Scientist: A tryptophan just past the end of a strand marks the site on this target, a radical SAM protein from Bacillota. The binder is a nanobody, numbered sequentially along its chain.

Target: MEILSIGEIWYPVITLGYGKRLGIWFQGCQKNCLNCISPEFKVKQNGKLLHIEDLEKNIPQGCIIDGLTISGGEPFDQPQGLLKLVQWFENKYNDDILIFTGYTLEELHKKNSLIIEEVLNIISVLIDGEYIEDLNSGIGLRGSSNQNIYIWKNKDKYKDVEKCSRKVQCVFLKDRLWMIGIPPK

Starting nanobody: QVQLVETGGGLVQAGGSLRLSCVASGGSFSIADMGWFRQAPGKERDFVAGIYWRNGSTYYQDSVKGRFTISRDNAKNTVYLQMNSLKPEDTAVYYCKADVRDDERKNYYERVWGRGTLVTVSS

Here is the predicted structure of the unmutated complex.
Amino acid sequence: MEILSIGEIWYPVITLGYGKRLGIWFQGCQKNCLNCISPEFKVKQNGKLLHIEDLEKNIPQGCIIDGLTISGGEPFDQPQGLLKLVQWFENKYNDDILIFTGYTLEELHKKNSLIIEEVLNIISVLIDGEYIEDLNSGIGLRGSSNQNIYIWKNKDKYKDVEKCSRKVQCVFLKDRLWMIGIPPK
Amino acid sequence: QVQLVETGGGLVQAGGSLRLSCVASGGSFSIADMGWFRQAPGKERDFVAGIYWRNGSTYYQDSVKGRFTISRDNAKNTVYLQMNSLKPEDTAVYYCKADVRDDERKNYYERVWGRGTLVTVSS
Repeated sequence: MEILSIGEIWYPVITLGYGKRLGIWFQGCQKNCLNCISPEFKVKQNGKLLHIEDLEKNIPQGCIIDGLTISGGEPFDQPQGLLKLVQWFENKYNDDILIFTGYTLEELHKKNSLIIEEVLNIISVLIDGEYIEDLNSGIGLRGSSNQNIYIWKNKDKYKDVEKCSRKVQCVFLKDRLWMIGIPPK
Repeated sequence: QVQLVETGGGLVQAGGSLRLSCVASGGSFSIADMGWFRQAPGKERDFVAGIYWRNGSTYYQDSVKGRFTISRDNAKNTVYLQMNSLKPEDTAVYYCKADVRDDERKNYYERVWGRGTLVTVSS
């Protein structure tokens, strides 16, 4: 039974991929990015410890689930939990799974992890690389132009993704206003 | 419209060797990486080996390390897989994979697959 350190869970996410999506933000990141887009998710100890079964409780009954978006701190710093999550979602719902990672695809492969390779084999979209504020283009799902988008599955859904204008969802959490989306310029 | 064409599959006895080739062609494109996957009957497609196009860094599934070698020819947009000390469990259809970007029309990479080449290793 895998345990995940999770920062936030939200449904529906409509700003980070196609359709109405389950959003999961991992808690913890080993990287030290200068202008981190999500600094609140950096410290692993601040996360909620959850099992996959706990994630199901965050999905309203009878809702359309078009996909899963994974972000937060660094999902690939919890590779075993990440694998269980993407396997669970694919088996129960669909394969439209999008991951934002601060690692490059080269860095992920160089870890020589069968777990990481299996995650990459399951998902539809990877957006890799550090967010760099000075390279923010103001449009699309890439936060900054140094990042690459890899569309491995569901190509018809995502072929125009970098031409779309950005939107931000504002949600009220217990202790703050939370903005879901890619930062504007 | 990038296309991948594999060659070099065939029947070989255990302990033998084969060399696979894969050529990428079709317009103006950039390659992020190329590599090989394989699919045995009744199983999912599994990663075998890959190579980054920018710097030539290679990566391998543990089960083929030391037996298989991936290499490239940049000028020909070609990747090779030298398979040595072949075992019956290496029997599969081998698929070439590339992550490519149409430099004129797209700002993202897509994965393109070849049609596959059969490798059969007899005991």

How do they meet?

Colleague: All the structures and binding outcomes here are computational predictions, not measurements. The binder's CDR3 runs along the target's strand N148 to I151, pairing backbone to backbone and reaching that tryptophan, W152. CDR2 faces E106 and H109 on a target helix.

Scientist: What does the swap A32N in CDR1 do?

Colleague: It is expected to make a much stronger binder, and becomes the current lead. Alanine only grazes the target's Y150, while asparagine grazes L105 too, and the binder's D99 stops resting against Y150. A longer polar side chain may suit the neighboring tyrosine, but such faint contacts don't explain so large a gain.

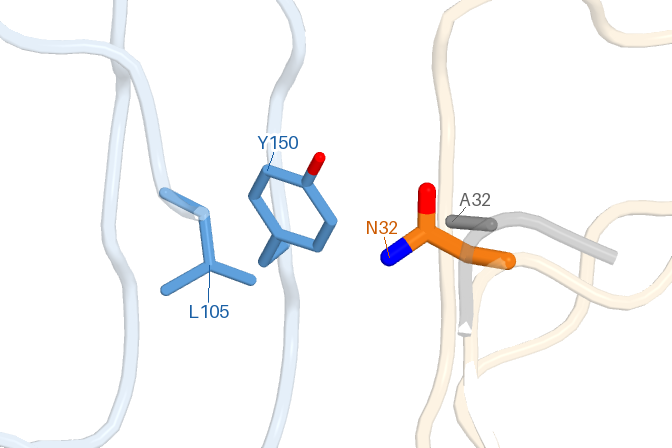
A32N beside target L105 and Y150, with the old side chain gray, the new one orange and target residues blue. Each close-up shows one of several predicted models, with close polar atoms joined by dashes; some don't hold up in repeat predictions, and the text doesn't count them.

Scientist: And E110S+R111G, in CDR3?

Colleague: It ranks about the same, so the current lead stays. The pose changes, though. The binder's R111 lies along target I151, W152 and K155, whereas the glycine's backbone bonds to target Q61 and the serine brushes G62. That says little about the original site.

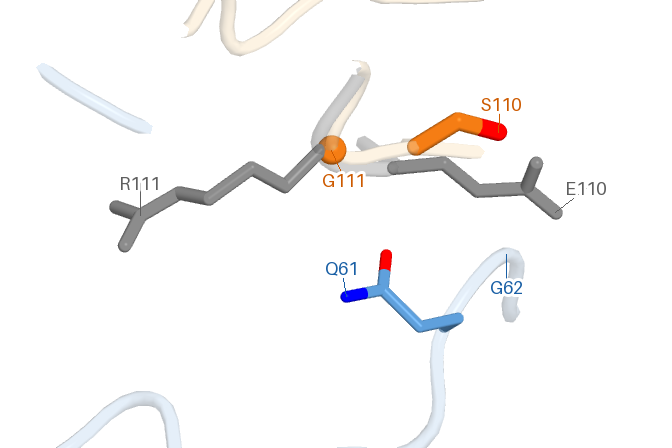
E110S+R111G near target Q61 and G62, with the old binder laid onto the new pose.

Scientist: What about D103E, in the same loop?

Colleague: Predicted affinity is essentially unchanged, and the swap isn't kept. Neither acid makes steady contact with the target.

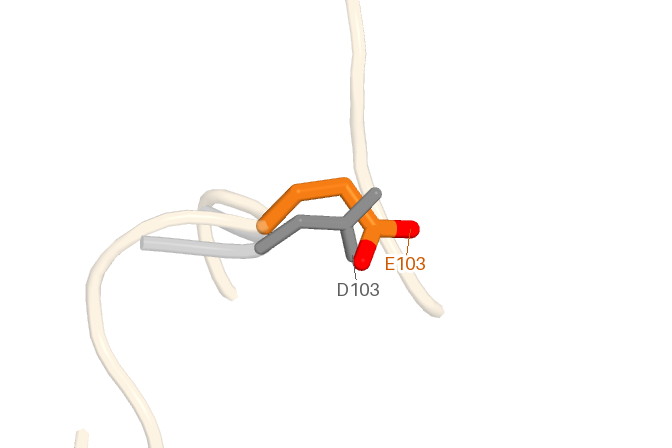
D103E, with no target residue close enough to draw.

Scientist: How does N55Y fare in CDR2?

Colleague: It ranks far worse. Asparagine hydrogen-bonds to the target's E106, while tyrosine finds no steady partner. Other contacts shift, including loss of the salt bridge from binder R54 to E106. The ring is probably too bulky to serve that carboxylate.

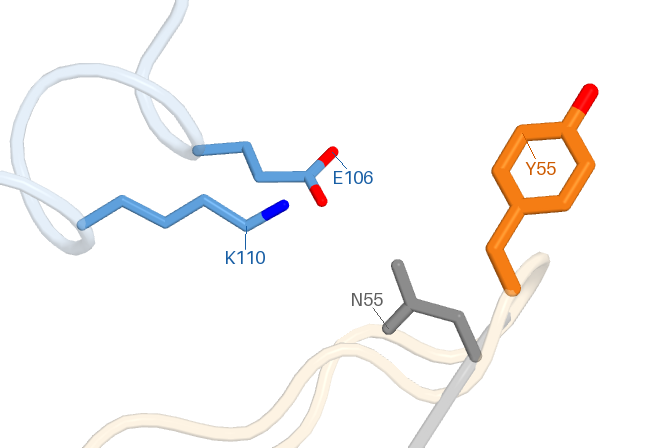
N55Y with target E106 and K110.

Scientist: What comes of R101K+Y108V in CDR3?

Colleague: Predicted affinity is much higher, making this the current lead. Position 101 has no steady contact either way. Valine keeps tyrosine's packing against target I149, I151 and E162, but gives up Y158, K159 and V161. Meanwhile binder R105 gains a salt bridge to E162, the backbone of binder K106 bonds to target R142, and binder Y52 bonds to target H109. A compact hydrophobic residue may let the loop settle, though neither swap is tested alone.

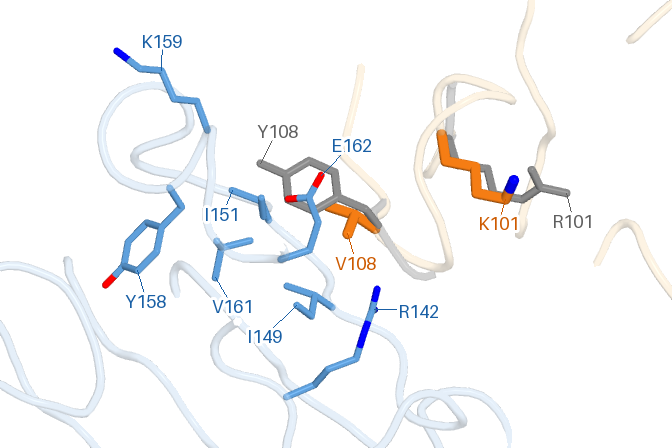
R101K+Y108V with target residues including I149, I151 and E162.

Scientist: And D33N+N55S, across CDR1 and CDR2?

Colleague: The pair is expected to help, and gives us a new current lead. Serine keeps the hydrogen bond to target E106, while position 33 shifts its light touch from target H109 to L105. Binder N32 now hydrogen-bonds to Y150, and Y52 settles against L105 and bonds to its backbone. These gains may offset losses such as the R54 salt bridge, but I can't divide the credit.

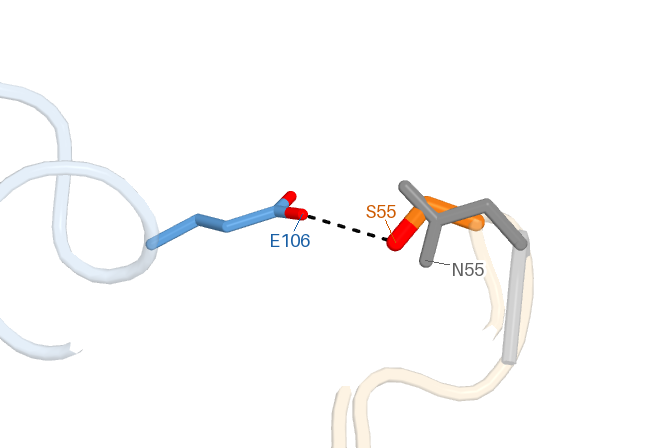
N55S beside target E106.

Scientist: What happens with D102E in CDR3?

Colleague: It ranks worse. Neither residue holds steady contact, yet binder R105 loses its links to the target's K159 backbone and E162. The aspartate may help shape the loop.

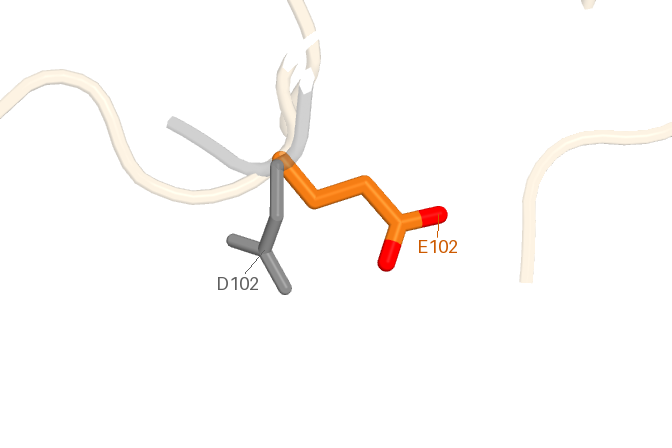
D102E, with no target residue near enough to show.

Scientist: How about Y109F+E110D, further along?

Colleague: That is expected to be a weaker binder. Phenylalanine preserves the backbone pairing and the packing on target N148 and Y150. The shorter aspartate only grazes target K155, where glutamate rests against it. Lost reach or the missing hydroxyl could be responsible, despite some new contacts nearby.

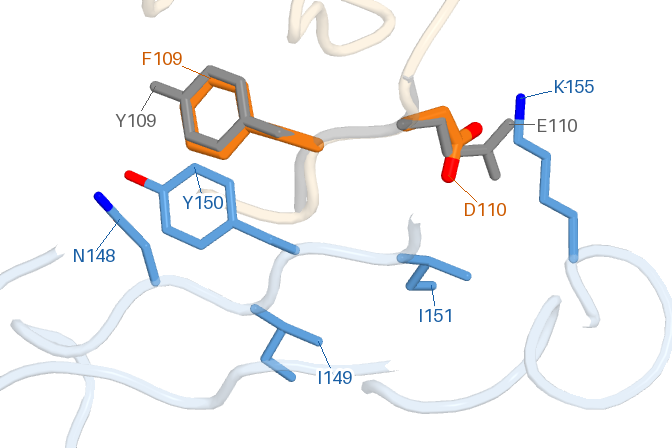
Y109F+E110D along target N148 to I151 and K155.

Scientist: And N33P+Y109A?

Colleague: Predicted affinity is far lower. Alanine keeps the backbone pairing and contact with target Y150, but no longer covers N148. Proline presses closer to target L105, while binder Y52 loses its packing there and N32 lets go of Y150. Removing the ring and stiffening CDR1 are both plausible costs.

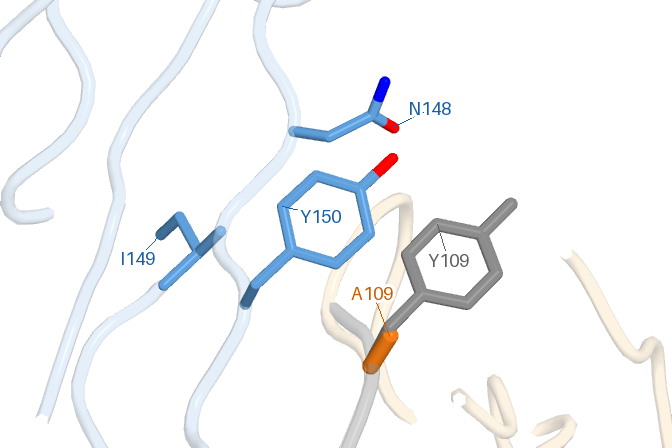
Y109A facing target N148, I149 and Y150.

Scientist: What does S57N+D99H do to CDR2 and CDR3?

Colleague: It is expected to hurt badly. Asparagine still bonds to target E106, and histidine keeps aspartate's bond to W152 while adding packing there. But binder Y52 loses its hold on target L105. The larger side chains may nudge the loops out of place.

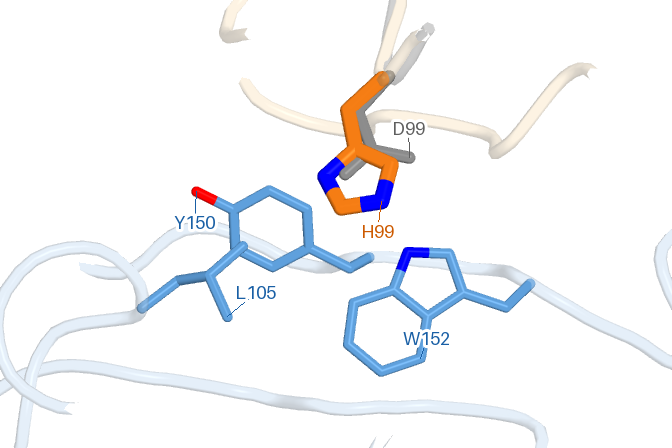
D99H with target L105, Y150 and W152.

Scientist: What of Y59F+D99I, in those same loops?

Colleague: This design ranks worse. Phenylalanine still lies against target H109 and isoleucine against Y150 and W152, but the hydrogen bonds to H109 and W152 vanish. Binder N32 also leaves Y150. Hydrophobic contact seems a poor substitute for those polar groups, though either swap could dominate.

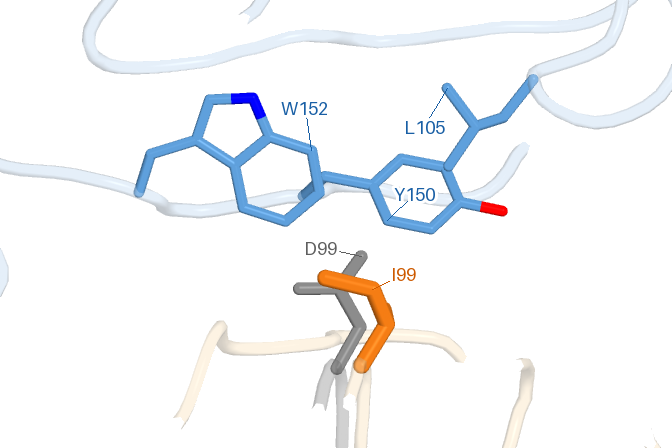
D99I with target L105, Y150 and W152.

Scientist: How does N32T+R111I compare?

Colleague: Its predicted affinity is lower. Isoleucine keeps arginine's contacts with target I151, W152 and K155. Threonine merely brushes Y150, which asparagine both bonds to and leans on. That makes position 32 the likelier cause, without proving it.

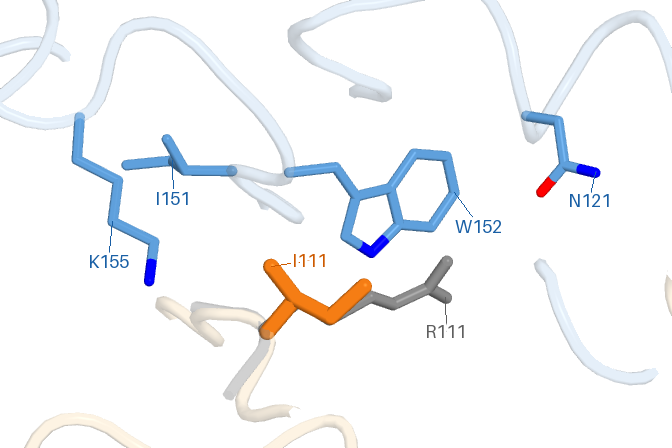
R111I with target N121, I151, W152 and K155.

Scientist: And N107H+R111K, both in CDR3?

Colleague: Together they are expected to hurt. Histidine keeps asparagine's bonds to the backbones of target S145 and I149, and adds others to N148 and E162. However, lysine loses the backbone pairing with I151, and binder K106 releases R142. Distorted strand pairing may outweigh the new bonds.

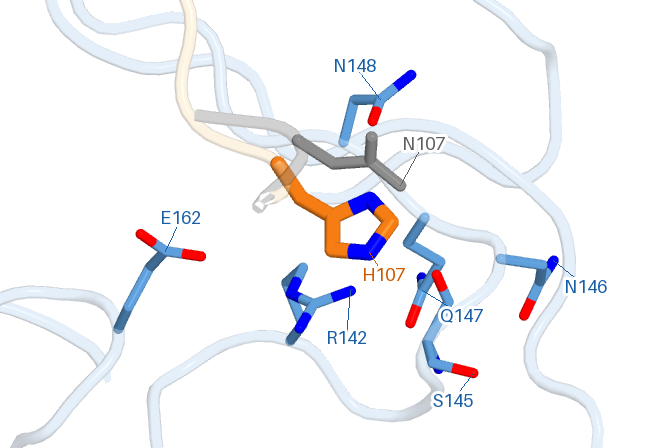
N107H among target residues including R142, S145, N148 and E162.

Scientist: What about S55I+Y59R in CDR2?

Colleague: A much weaker binder is expected. Arginine retains tyrosine's contacts with target H109 and adds a salt bridge to E117. Isoleucine sits against target E106 but cannot replace serine's hydrogen bond. As with N55Y, losing that bond is a plausible cause, although the arginine may contribute.

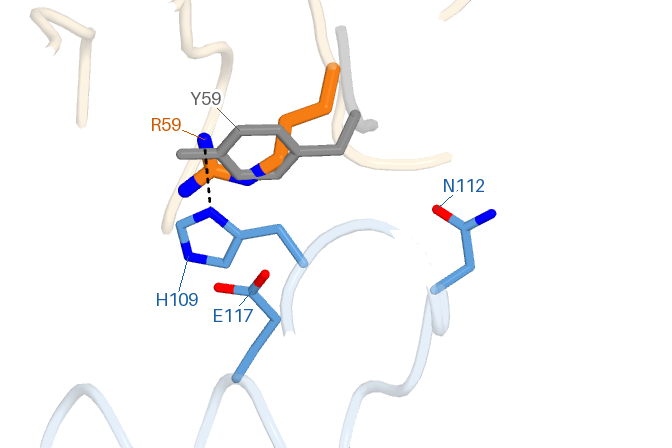
Y59R with target H109, N112 and E117.

Scientist: What does R105D do in CDR3?

Colleague: It ranks worse. Arginine bonds to the target's K159 backbone and pairs with E162, while aspartate has no steady contact. Binder K106 also loses R142. The acidic E162 probably favors a positive partner.

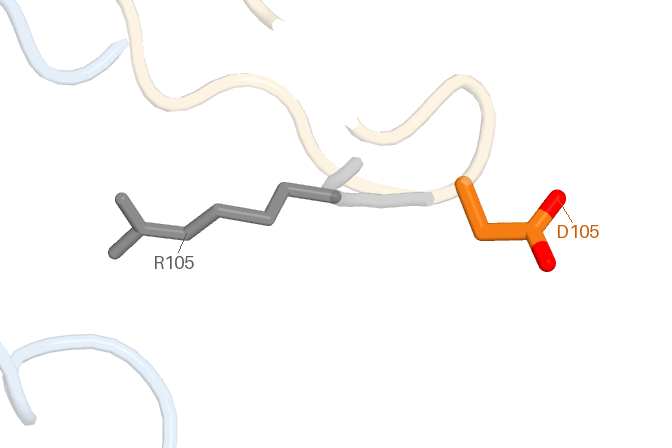
R105D, with the old binder laid onto the new pose and no target residue close enough to draw.

Scientist: And D103E+K106T?

Colleague: Predicted affinity holds about level, so the current lead stands. Position 103 again has no steady partner. Binder position 106 bonds to target R142 through its backbone, which threonine offers just as lysine does.

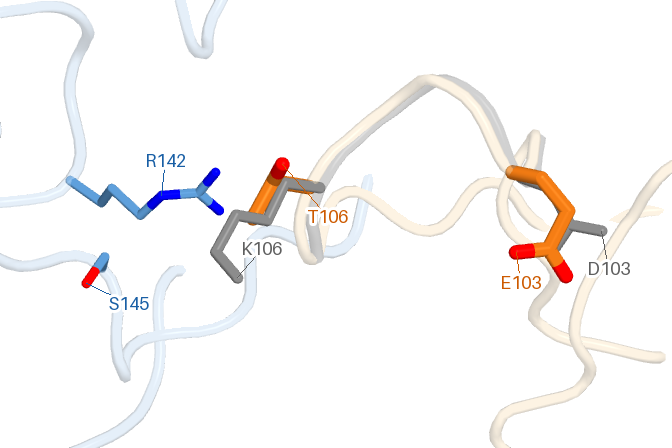
D103E+K106T near target R142 and S145.

Scientist: How does R111S fare?

Colleague: It is expected to neither help nor hurt, and isn't adopted. Serine keeps arginine's backbone bonds and contact with target W152, adding bonds to W152 and K155, while binder E110 slips off K155. Arginine's length and charge appear dispensable here.

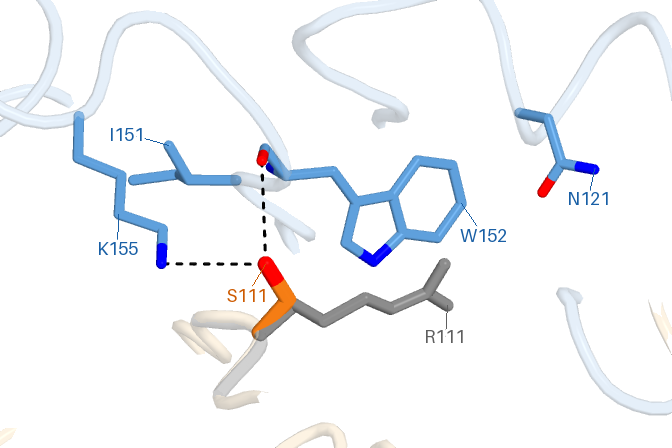
R111S with target N121, I151, W152 and K155.

Scientist: What about S57E+D99R?

Colleague: It ranks far worse. The model cannot place this binder reliably, so there are no new contacts to read. In the current lead, S57 bonds to target E106 and D99 to W152. An acid facing E106 could repel it, and arginine could crowd W152, but both are inferences.

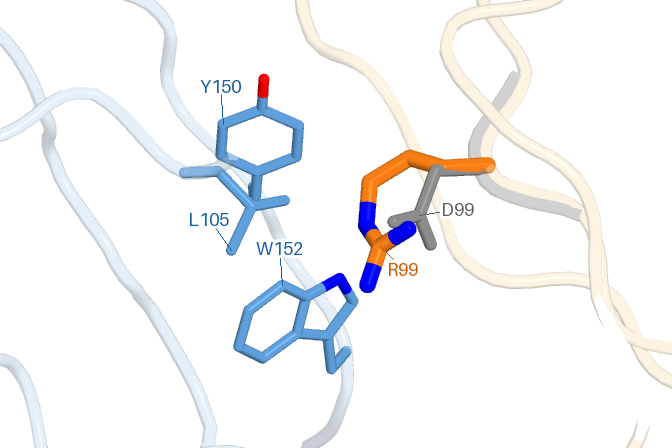
D99R near target L105, Y150 and W152, with the variant laid onto the earlier design's pose.

Scientist: Which design comes out best?

Colleague: The one carrying A32N+D33N+N55S+R101K+Y108V. It ranks far better than the start, and its interface is predicted with confidence.

Final nanobody: QVQLVETGGGLVQAGGSLRLSCVASGGSFSINNMGWFRQAPGKERDFVAGIYWRSGSTYYQDSVKGRFTISRDNAKNTVYLQMNSLKPEDTAVYYCKADVKDDERKNVYERVWGRGTLVTVSS

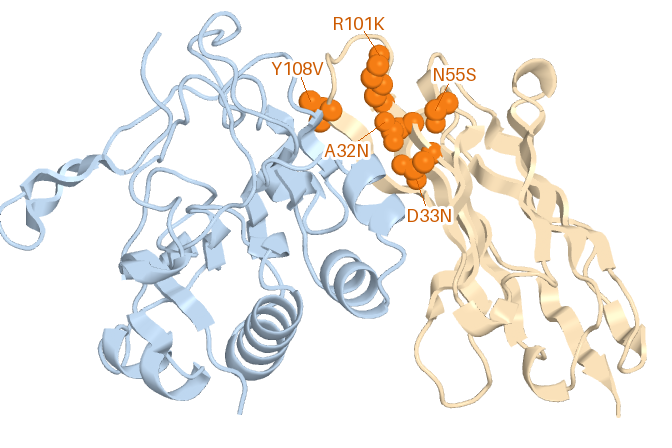
The final complex, with the target pale blue, the binder pale orange and side chains that differ from the start as orange spheres.

Scientist: So what does this target want from a binder?

Colleague: The predictions favor a CDR3 whose backbone pairs with target I149 and I151 through positions 107, 109 and 111. Along it they favor asparagine at 107, compact valine at 108, tyrosine at 109 and glutamate at 110, with arginine at 105 for target E162. Binder N32 and D99 supply small polar partners for target Y150 and W152. At the helix, small hydrogen-bond donors at 55 and 57 suit target E106, tyrosines at 52 and 59 flank H109, and framework F47 rests on E117.

Binder positions 103 and 106 tolerate the swaps tried, and 111 accepts serine. The predictions argue against bulky or hydrophobic residues at 55, an acid at 105, and lengthening D102 even though it has no steady contact. Replacing D99 or Y109 also looks unfavorable, although that evidence comes only from paired swaps.